Scientist: The target is a metal-sulfur cluster assembly factor from Chloroflexota: MDENQGATTFQGGGTAMTRQAADQNSLREAILARLATVIDPETGVNVVRMRLIEELTVDEKGMASYKFHPSSPLCPMAVSLALSIRQTVAEVEGVTGQEIEVVGYIKADELNNILREVVE

The starting binder is an antibody Fv, numbered sequentially along each chain: VH: QVQLVQSGAEVKKPGASVKVSCKAFGYTFTDSRIHWVRQAPGQGLEWVGWINPDSGKTNYAQKFQGRVTMTRDTSISTAYMELSRLRSDDTAVYYCARTGYDRPLGGIWGQGTMVTVSS VL: DIQMTQSPSSVSASVGDRVTIACRASESIYFDLNWYQQRPGKAPQLLIYAADALQSGVPSRFSGSGSGTDFTLTINSLQPEDFATYYCQQGFSTHLTFGGGTKLEIK

The predicted pose of the binder on its target:
Amino acid sequence: MDENQGATTFQGGGTAMTRQAADQNSLREAILARLATVIDPETGVNVVRMRLIEELTVDEKGMASYKFHPSSPLCPMAVSLALSIRQTVAEVEGVTGQEIEVVGYIKADELNNILREVVE
Amino acid sequence: QVQLVQSGAEVKKPGASVKVSCKAFGYTFTDSRIHWVRQAPGQGLEWVGWINPDSGKTNYAQKFQGRVTMTRDTSISTAYMELSRLRSDDTAVYYCARTGYDRPLGGIWGQGTMVTVSS
Amino acid sequence: DIQMTQSPSSVSASVGDRVTIACRASESIYFDLNWYQQRPGKAPQLLIYAADALQSGVPSRFSGSGSGTDFTLTINSLQPEDFATYYCQQGFSTHLTFGGGTKLEIK
């Protein structure tokens, strides 16, 4: 059982509470729907369909956690795709933060450092 | 061994078109994009565009949009670049170069094709 | 488009010298920068990718550094075969751009 202080409690038009598991699952689905608009320019296919997003979870605070796995260790679009993915997740209503981990990439440590320097 | 072999030199008049070929050897042609890069005499390198040989999808530099067409024939592992309505400042060596998910851009270049446009 | 500015446009040096070539991008390209060598009459050849990674077969006297907007190619102990023109190239944007080149001439 969870309590959520969403707009409905403040606006007086709905319930003061939201079930945490339902909110997390709904938010996870919203994140994936938005990520489906991110297109890999190399293939013309969205990053969700290419399975570049792995292990996506959302906690009770709206913190998203996921892995970005480029299609190859030398992917030439890895930096621009990772930045687009992070920006897109940040734009999803209800996301309060995110932790992205780049895996399977020759410059993963460097890219992870860039991505963890959060500025909205 | 991995190799890109281009068609021979061309001499054209202004207003004509030229079609340069780039044949791939030693790898799966559809695994890598083919880029086209040109170099006018005494000048630097200029990106023209790329083609994905698997899908046929292309991306052209704005300067060449409307005048360049990139195609391929996967049955003979060959990419083509056609430039139309030629003018004298299109005189250049035209290179093909490949990229792929396992190799960075420009690890393999063709030998270049000189295209001369003069009246 | 992302503009790439190289300096100097040319440099004269002797065999055994150390040479440094600079490349600046008009906006951050993070580490998506390549360096190419072009000998007269030949196609360019990749030296360095991802700012500092040596391409297979490239001698260790070549090194790259930098990130963001400022990048450097360094050639230690120049050899006769190193006298060529060097280009940087950004791969961050879907529209690729090259620097104007740096010609390395024998003194």

How does it sit?

Colleague: Both the structures and each mutation's effect on binding are computed, not measured. Light Y30, F31 and F92 gather around target V79, in a helix, and light F31 also reaches target Y105, K107, E110, L111 and I114. Light D52 forms a salt bridge with target K107. Along one target loop, light Y49 rests against L74 and heavy Y101 against S72. In another, target E42 pairs with heavy R33, while its backbone hydrogen-bonds to heavy N52.

Scientist: What comes of the first step, heavy D102L?

Colleague: It is computed to be unfavorable, so the start remains the incumbent, our best design so far. This CDR-H3 aspartate only grazes target S72 and L74. The leucine variant cannot be placed reliably, and the contacts leave the loss unexplained.

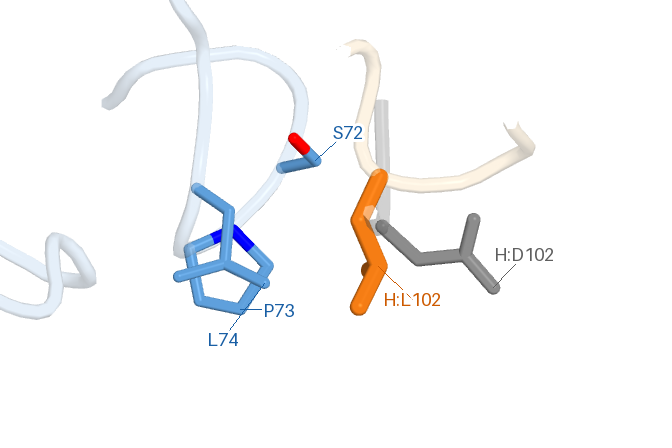
Heavy D102L near target S72, P73 and L74, with the old side chain gray, the new one orange and target residues blue. These views use one predicted model apiece and draw its polar contacts as dashes; the text goes by what most predictions agree on, which may be fewer bonds.

Scientist: And next door, heavy R103E?

Colleague: That mutation is predicted to stabilize the complex and is carried forward. Arginine and glutamate both just brush target L74, so no new contact accounts for it. Reversing the charge may alter the loop's electrostatics, but that is conjecture.

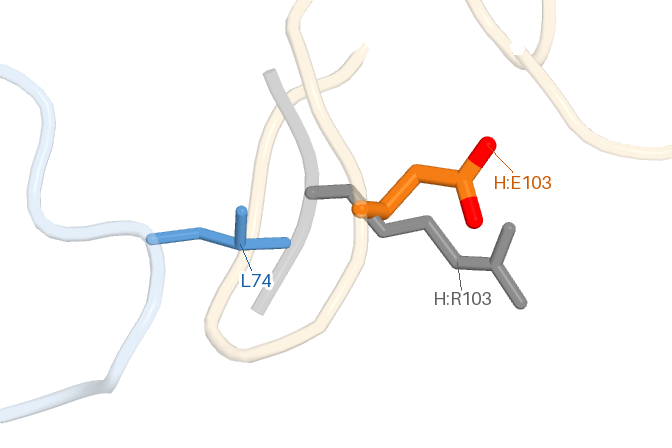
Heavy R103E beside target L74.

Scientist: What about light F31K, in CDR-L1?

Colleague: It is predicted to destabilize the complex severely and is dropped. Phenylalanine lies among target V79, Y105, L111 and I114, with K107 and E110 alongside. The lysine variant has no dependable pose. Plausibly, a flexible, charged chain is a poor substitute for a ring on this largely hydrophobic patch.

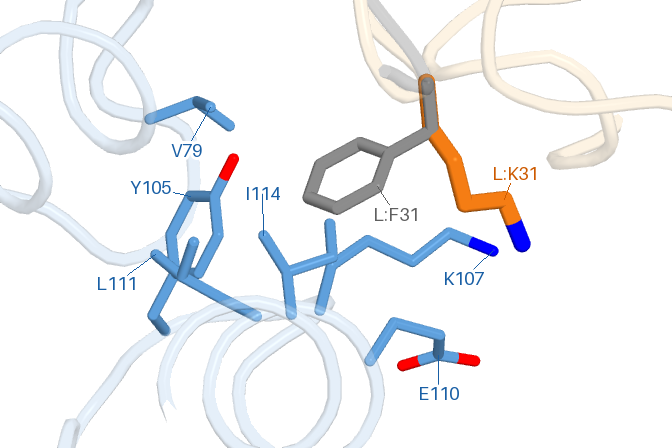
Light F31K laid onto the earlier design's pose, with target V79, Y105, K107, E110, L111 and I114.

Scientist: How does light G91T fare?

Colleague: This step is computed to be favorable and gives a new incumbent. Like the glycine, the threonine hardly meets target P76, but nearby light T94 gains contact with target M77. Threonine restricts the backbone more than glycine does, so it may help by shaping CDR-L3.

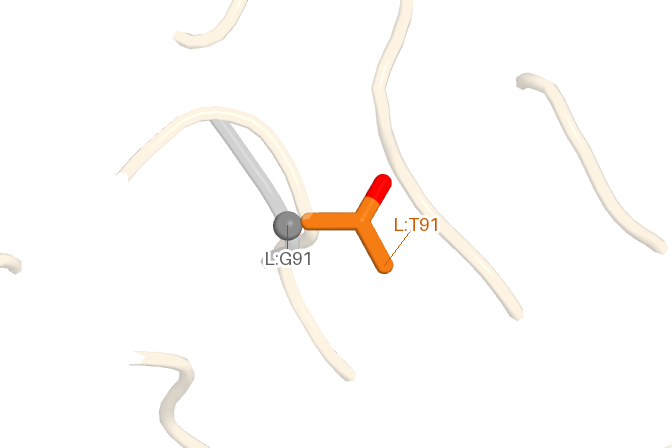
Light G91T, with no target residue close enough to be drawn.

Scientist: Suppose two mutations come together, light F31Y/Y49R?

Colleague: The pair is computed to be strongly unfavorable, and the incumbent stands. Light Y31 adds a hydrogen bond to target Y105 but loses L111. In the framework, light R49 retains target L74 but gives up I106, which the tyrosine reaches in the incumbent. Heavy N52 also loses its bond to the target E42 backbone. Reduced hydrophobic packing may be the cost, though neither mutation can be blamed alone.

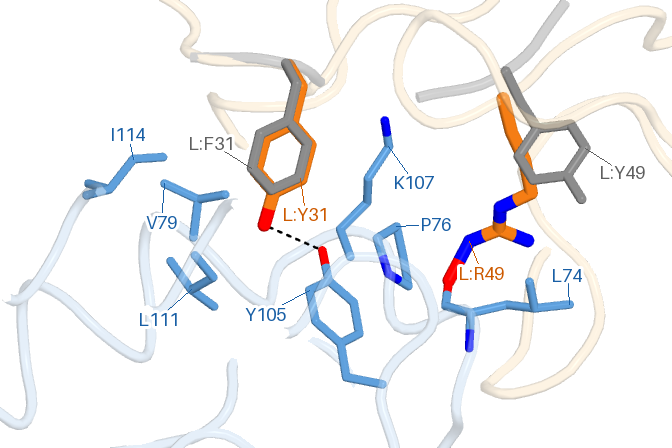
Light F31Y/Y49R among target L74, P76, V79, Y105, K107, L111 and I114.

Scientist: What happens with heavy Y101W/light Y49V?

Colleague: Together they are predicted to destabilize the complex, so neither is kept. Heavy Y101 lies against target S72 and P73, whereas tryptophan leans on S71 and makes a backbone hydrogen bond to S72. The short light V49 holds neither target L74 nor I106, and light T94 leaves target M77. Uncovering those nonpolar residues could matter, but the two mutations' effects cannot be separated.

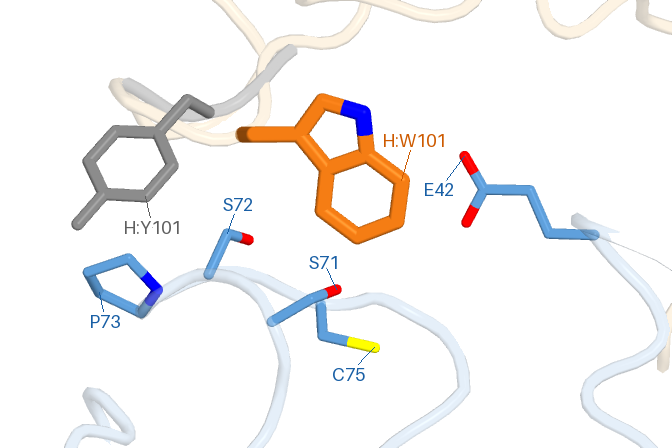
Heavy Y101W with target E42, S71, S72, P73 and C75.

Scientist: And light Y49F by itself?

Colleague: Predicted binding is essentially unchanged, and the incumbent keeps its tyrosine. Phenylalanine covers the same target residues, L74 and I106, which suggests that the ring does the packing and the hydroxyl adds little.

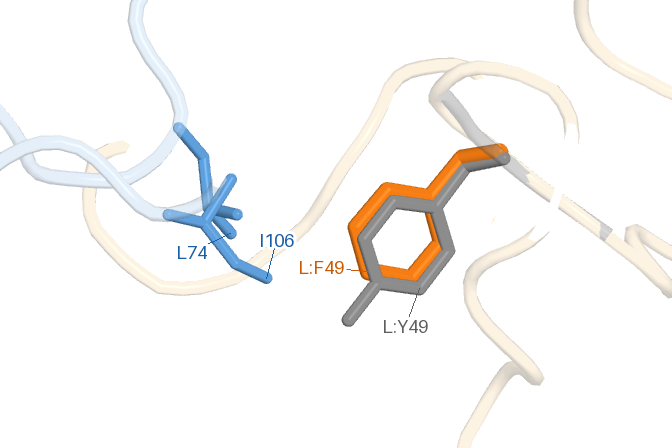
Light Y49F beside target L74 and I106.

Scientist: Where does light F31R/A50R land?

Colleague: It is computed to be highly unfavorable and is set aside. In the incumbent, light F31 covers the patch around target V79 and L111, and both it and light A50 touch target K107. The variant's pose is too uncertain to assign contacts. Losing the ring and placing positive charges near that lysine are both possible causes.

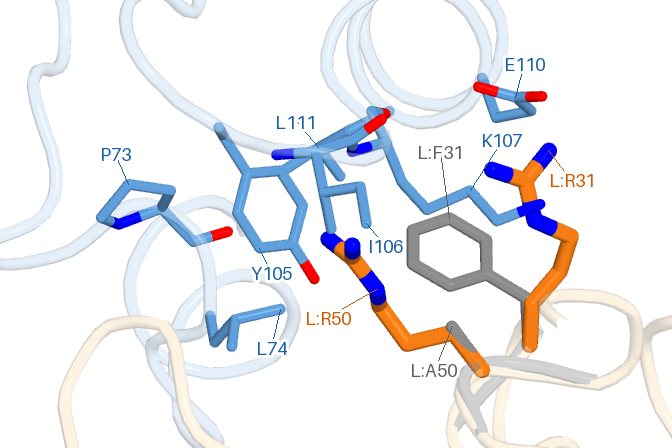
Light F31R/A50R laid onto the earlier design's pose, with target P73, L74, Y105, I106, K107, E110 and L111.

Scientist: What about light F31W/A53E?

Colleague: This pair is predicted to stabilize the complex, and both mutations join the incumbent. Tryptophan keeps all the phenylalanine's partners and adds a hydrogen bond to target Y105. In CDR-L2, where alanine has no lasting contact, light E53 lies against target I106 and forms a salt bridge with K107. Elsewhere, heavy R33 replaces heavy N52 in bonding to the target E42 backbone, light D32 leaves target V79, and light A50 leaves target K107. A broader ring and a complementary charge both seem well suited, but their shares of the gain are unknown.

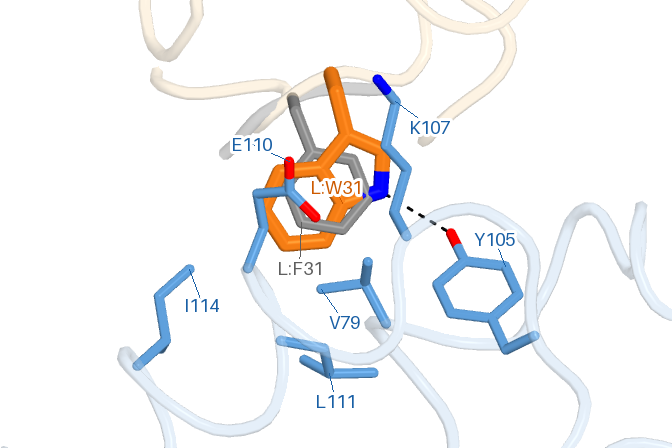
Light F31W among target V79, Y105, K107, E110, L111 and I114.

Scientist: How does heavy W50N/light A50Y compare?

Colleague: It is computed to be roughly neutral, so the incumbent stays. Light A50 now only skims target K107, while tyrosine contacts target L74, Y105, I106 and K107 and hydrogen-bonds to the backbone of L74 and C75. Meanwhile, target E42 loses its packing against both heavy W50 and heavy K57. A gain on one chain may cancel a loss on the other.

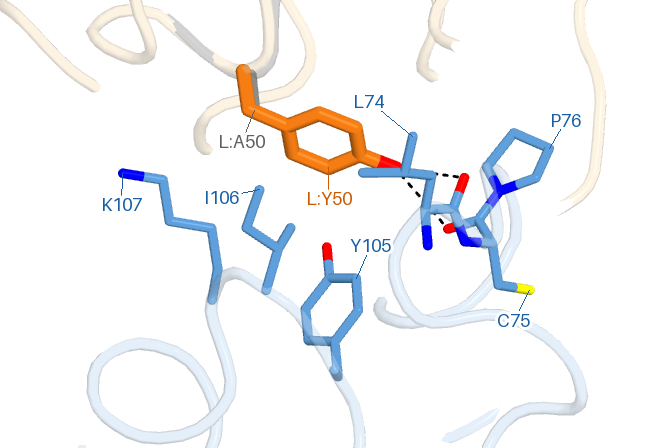
Light A50Y with target L74, C75, P76, Y105, I106 and K107.

Scientist: And heavy P104V/light F92W?

Colleague: That step is predicted to destabilize the complex greatly and is not retained. Valine meets target L74 as proline does, and tryptophan keeps target V79 while adding S80. However, heavy W50 comes away from target E42, and heavy K57 from target E42 and T43. A changed CDR-H3 shape or the bulkier CDR-L3 ring might shift the binder, but the local contacts don't explain so large a loss.

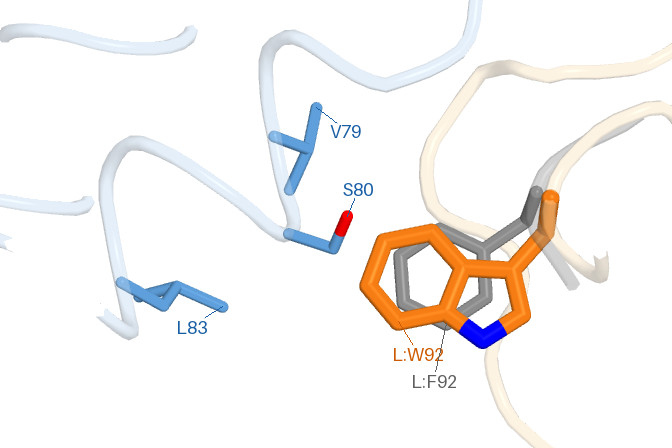
Light F92W near target V79, S80 and L83.

Scientist: What does light Y30A do?

Colleague: The mutation is computed to be unfavorable, so tyrosine stays. Its ring spans target V79, L83 and I114, all helical residues, while alanine reaches only V79. A methyl group is probably too small to cover that hydrophobic surface.

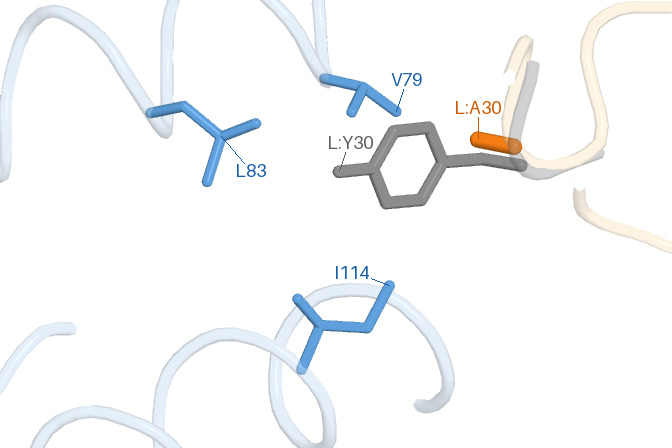
Light Y30A with target V79, L83 and I114.

Scientist: What about heavy R33I, in CDR-H1?

Colleague: Computed binding stays about level, and the incumbent is unchanged. Arginine gives target E42 a salt bridge, a backbone hydrogen bond and packing, whereas isoleucine scarcely reaches it. Heavy N52 regains its bond to that backbone, which may compensate. Salt bridges can also yield little overall, because both charges must shed water to pair.

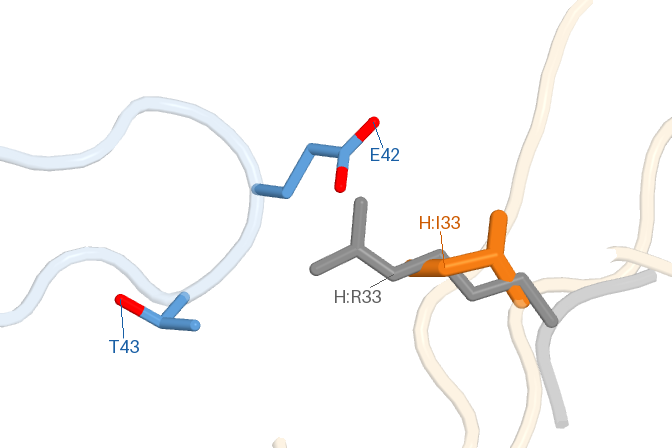
Heavy R33I near target E42 and T43.

Scientist: And heavy R33I/K57L?

Colleague: The combination is predicted to stabilize the complex and becomes the incumbent. Heavy I33 again gives up the arginine's bonds to target E42, and heavy N52 again bonds to that backbone. In CDR-H2, lysine runs along target E42, T43 and G44, while leucine rests on T43 alone. Light F92 also gains target S80. Since heavy R33I alone is neutral, the gain points to heavy K57L, at least alongside isoleucine. Leucine may be less costly to bury there than a charged lysine.

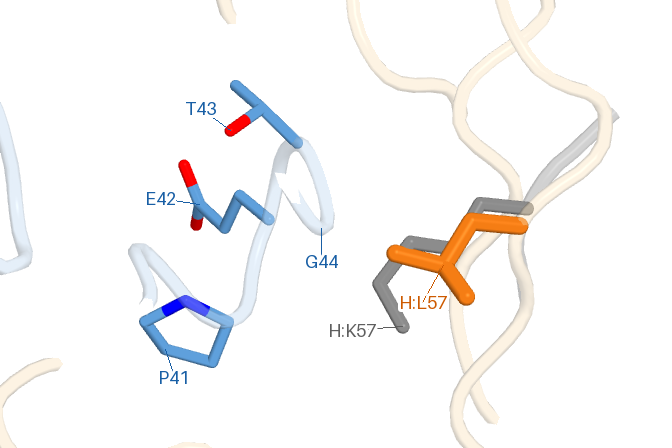
Heavy K57L with target P41, E42, T43 and G44.

Scientist: Which design is best overall?

Colleague: The one carrying heavy R33I/K57L/R103E and light F31W/A53E/G91T. Its modelled interface is confident, and it is computed to be far more favorable than the start.

Its sequence is: VH: QVQLVQSGAEVKKPGASVKVSCKAFGYTFTDSIIHWVRQAPGQGLEWVGWINPDSGLTNYAQKFQGRVTMTRDTSISTAYMELSRLRSDDTAVYYCARTGYDEPLGGIWGQGTMVTVSS VL: DIQMTQSPSSVSASVGDRVTIACRASESIYWDLNWYQQRPGKAPQLLIYAADELQSGVPSRFSGSGSGTDFTLTINSLQPEDFATYYCQQTFSTHLTFGGGTKLEIK

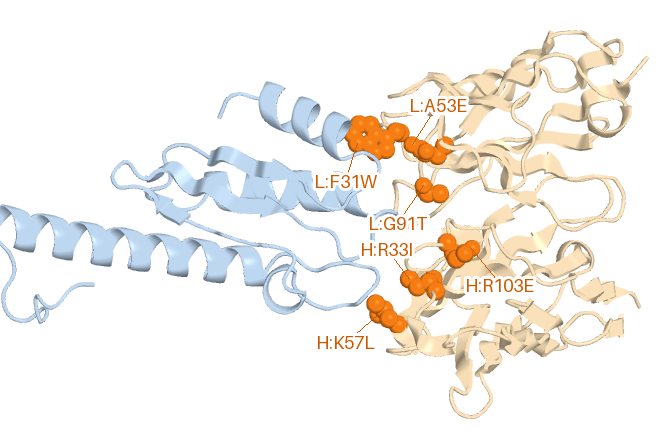
The whole final complex, with the target pale blue, the binder pale orange and side chains that differ from the start as orange spheres.

Scientist: So what does this target want from a binder?

Colleague: The predictions favor aromatic cover around target V79, supplied by light Y30, W31 and F92, with the tryptophan also hydrogen-bonding to target Y105. Target L74 and I106 accept either tyrosine or phenylalanine at light 49, and target K107 pairs with the acidic light D52 and E53. Heavy Y101 and P104 line the target loop from S71 to L74. Heavy W50, N52 and L57 meet target P41 to T43 through packing and a backbone hydrogen bond, with no apparent need for a salt bridge. Heavy E103 and light T91 are favored too, despite making little direct contact.

The predictions argue against lysine at light 31, alanine at light 30 and leucine at heavy 102. On the weaker evidence of paired mutations, they also discourage arginines near target K107, removing the ring at light 49, and replacing heavy P104 while enlarging light F92.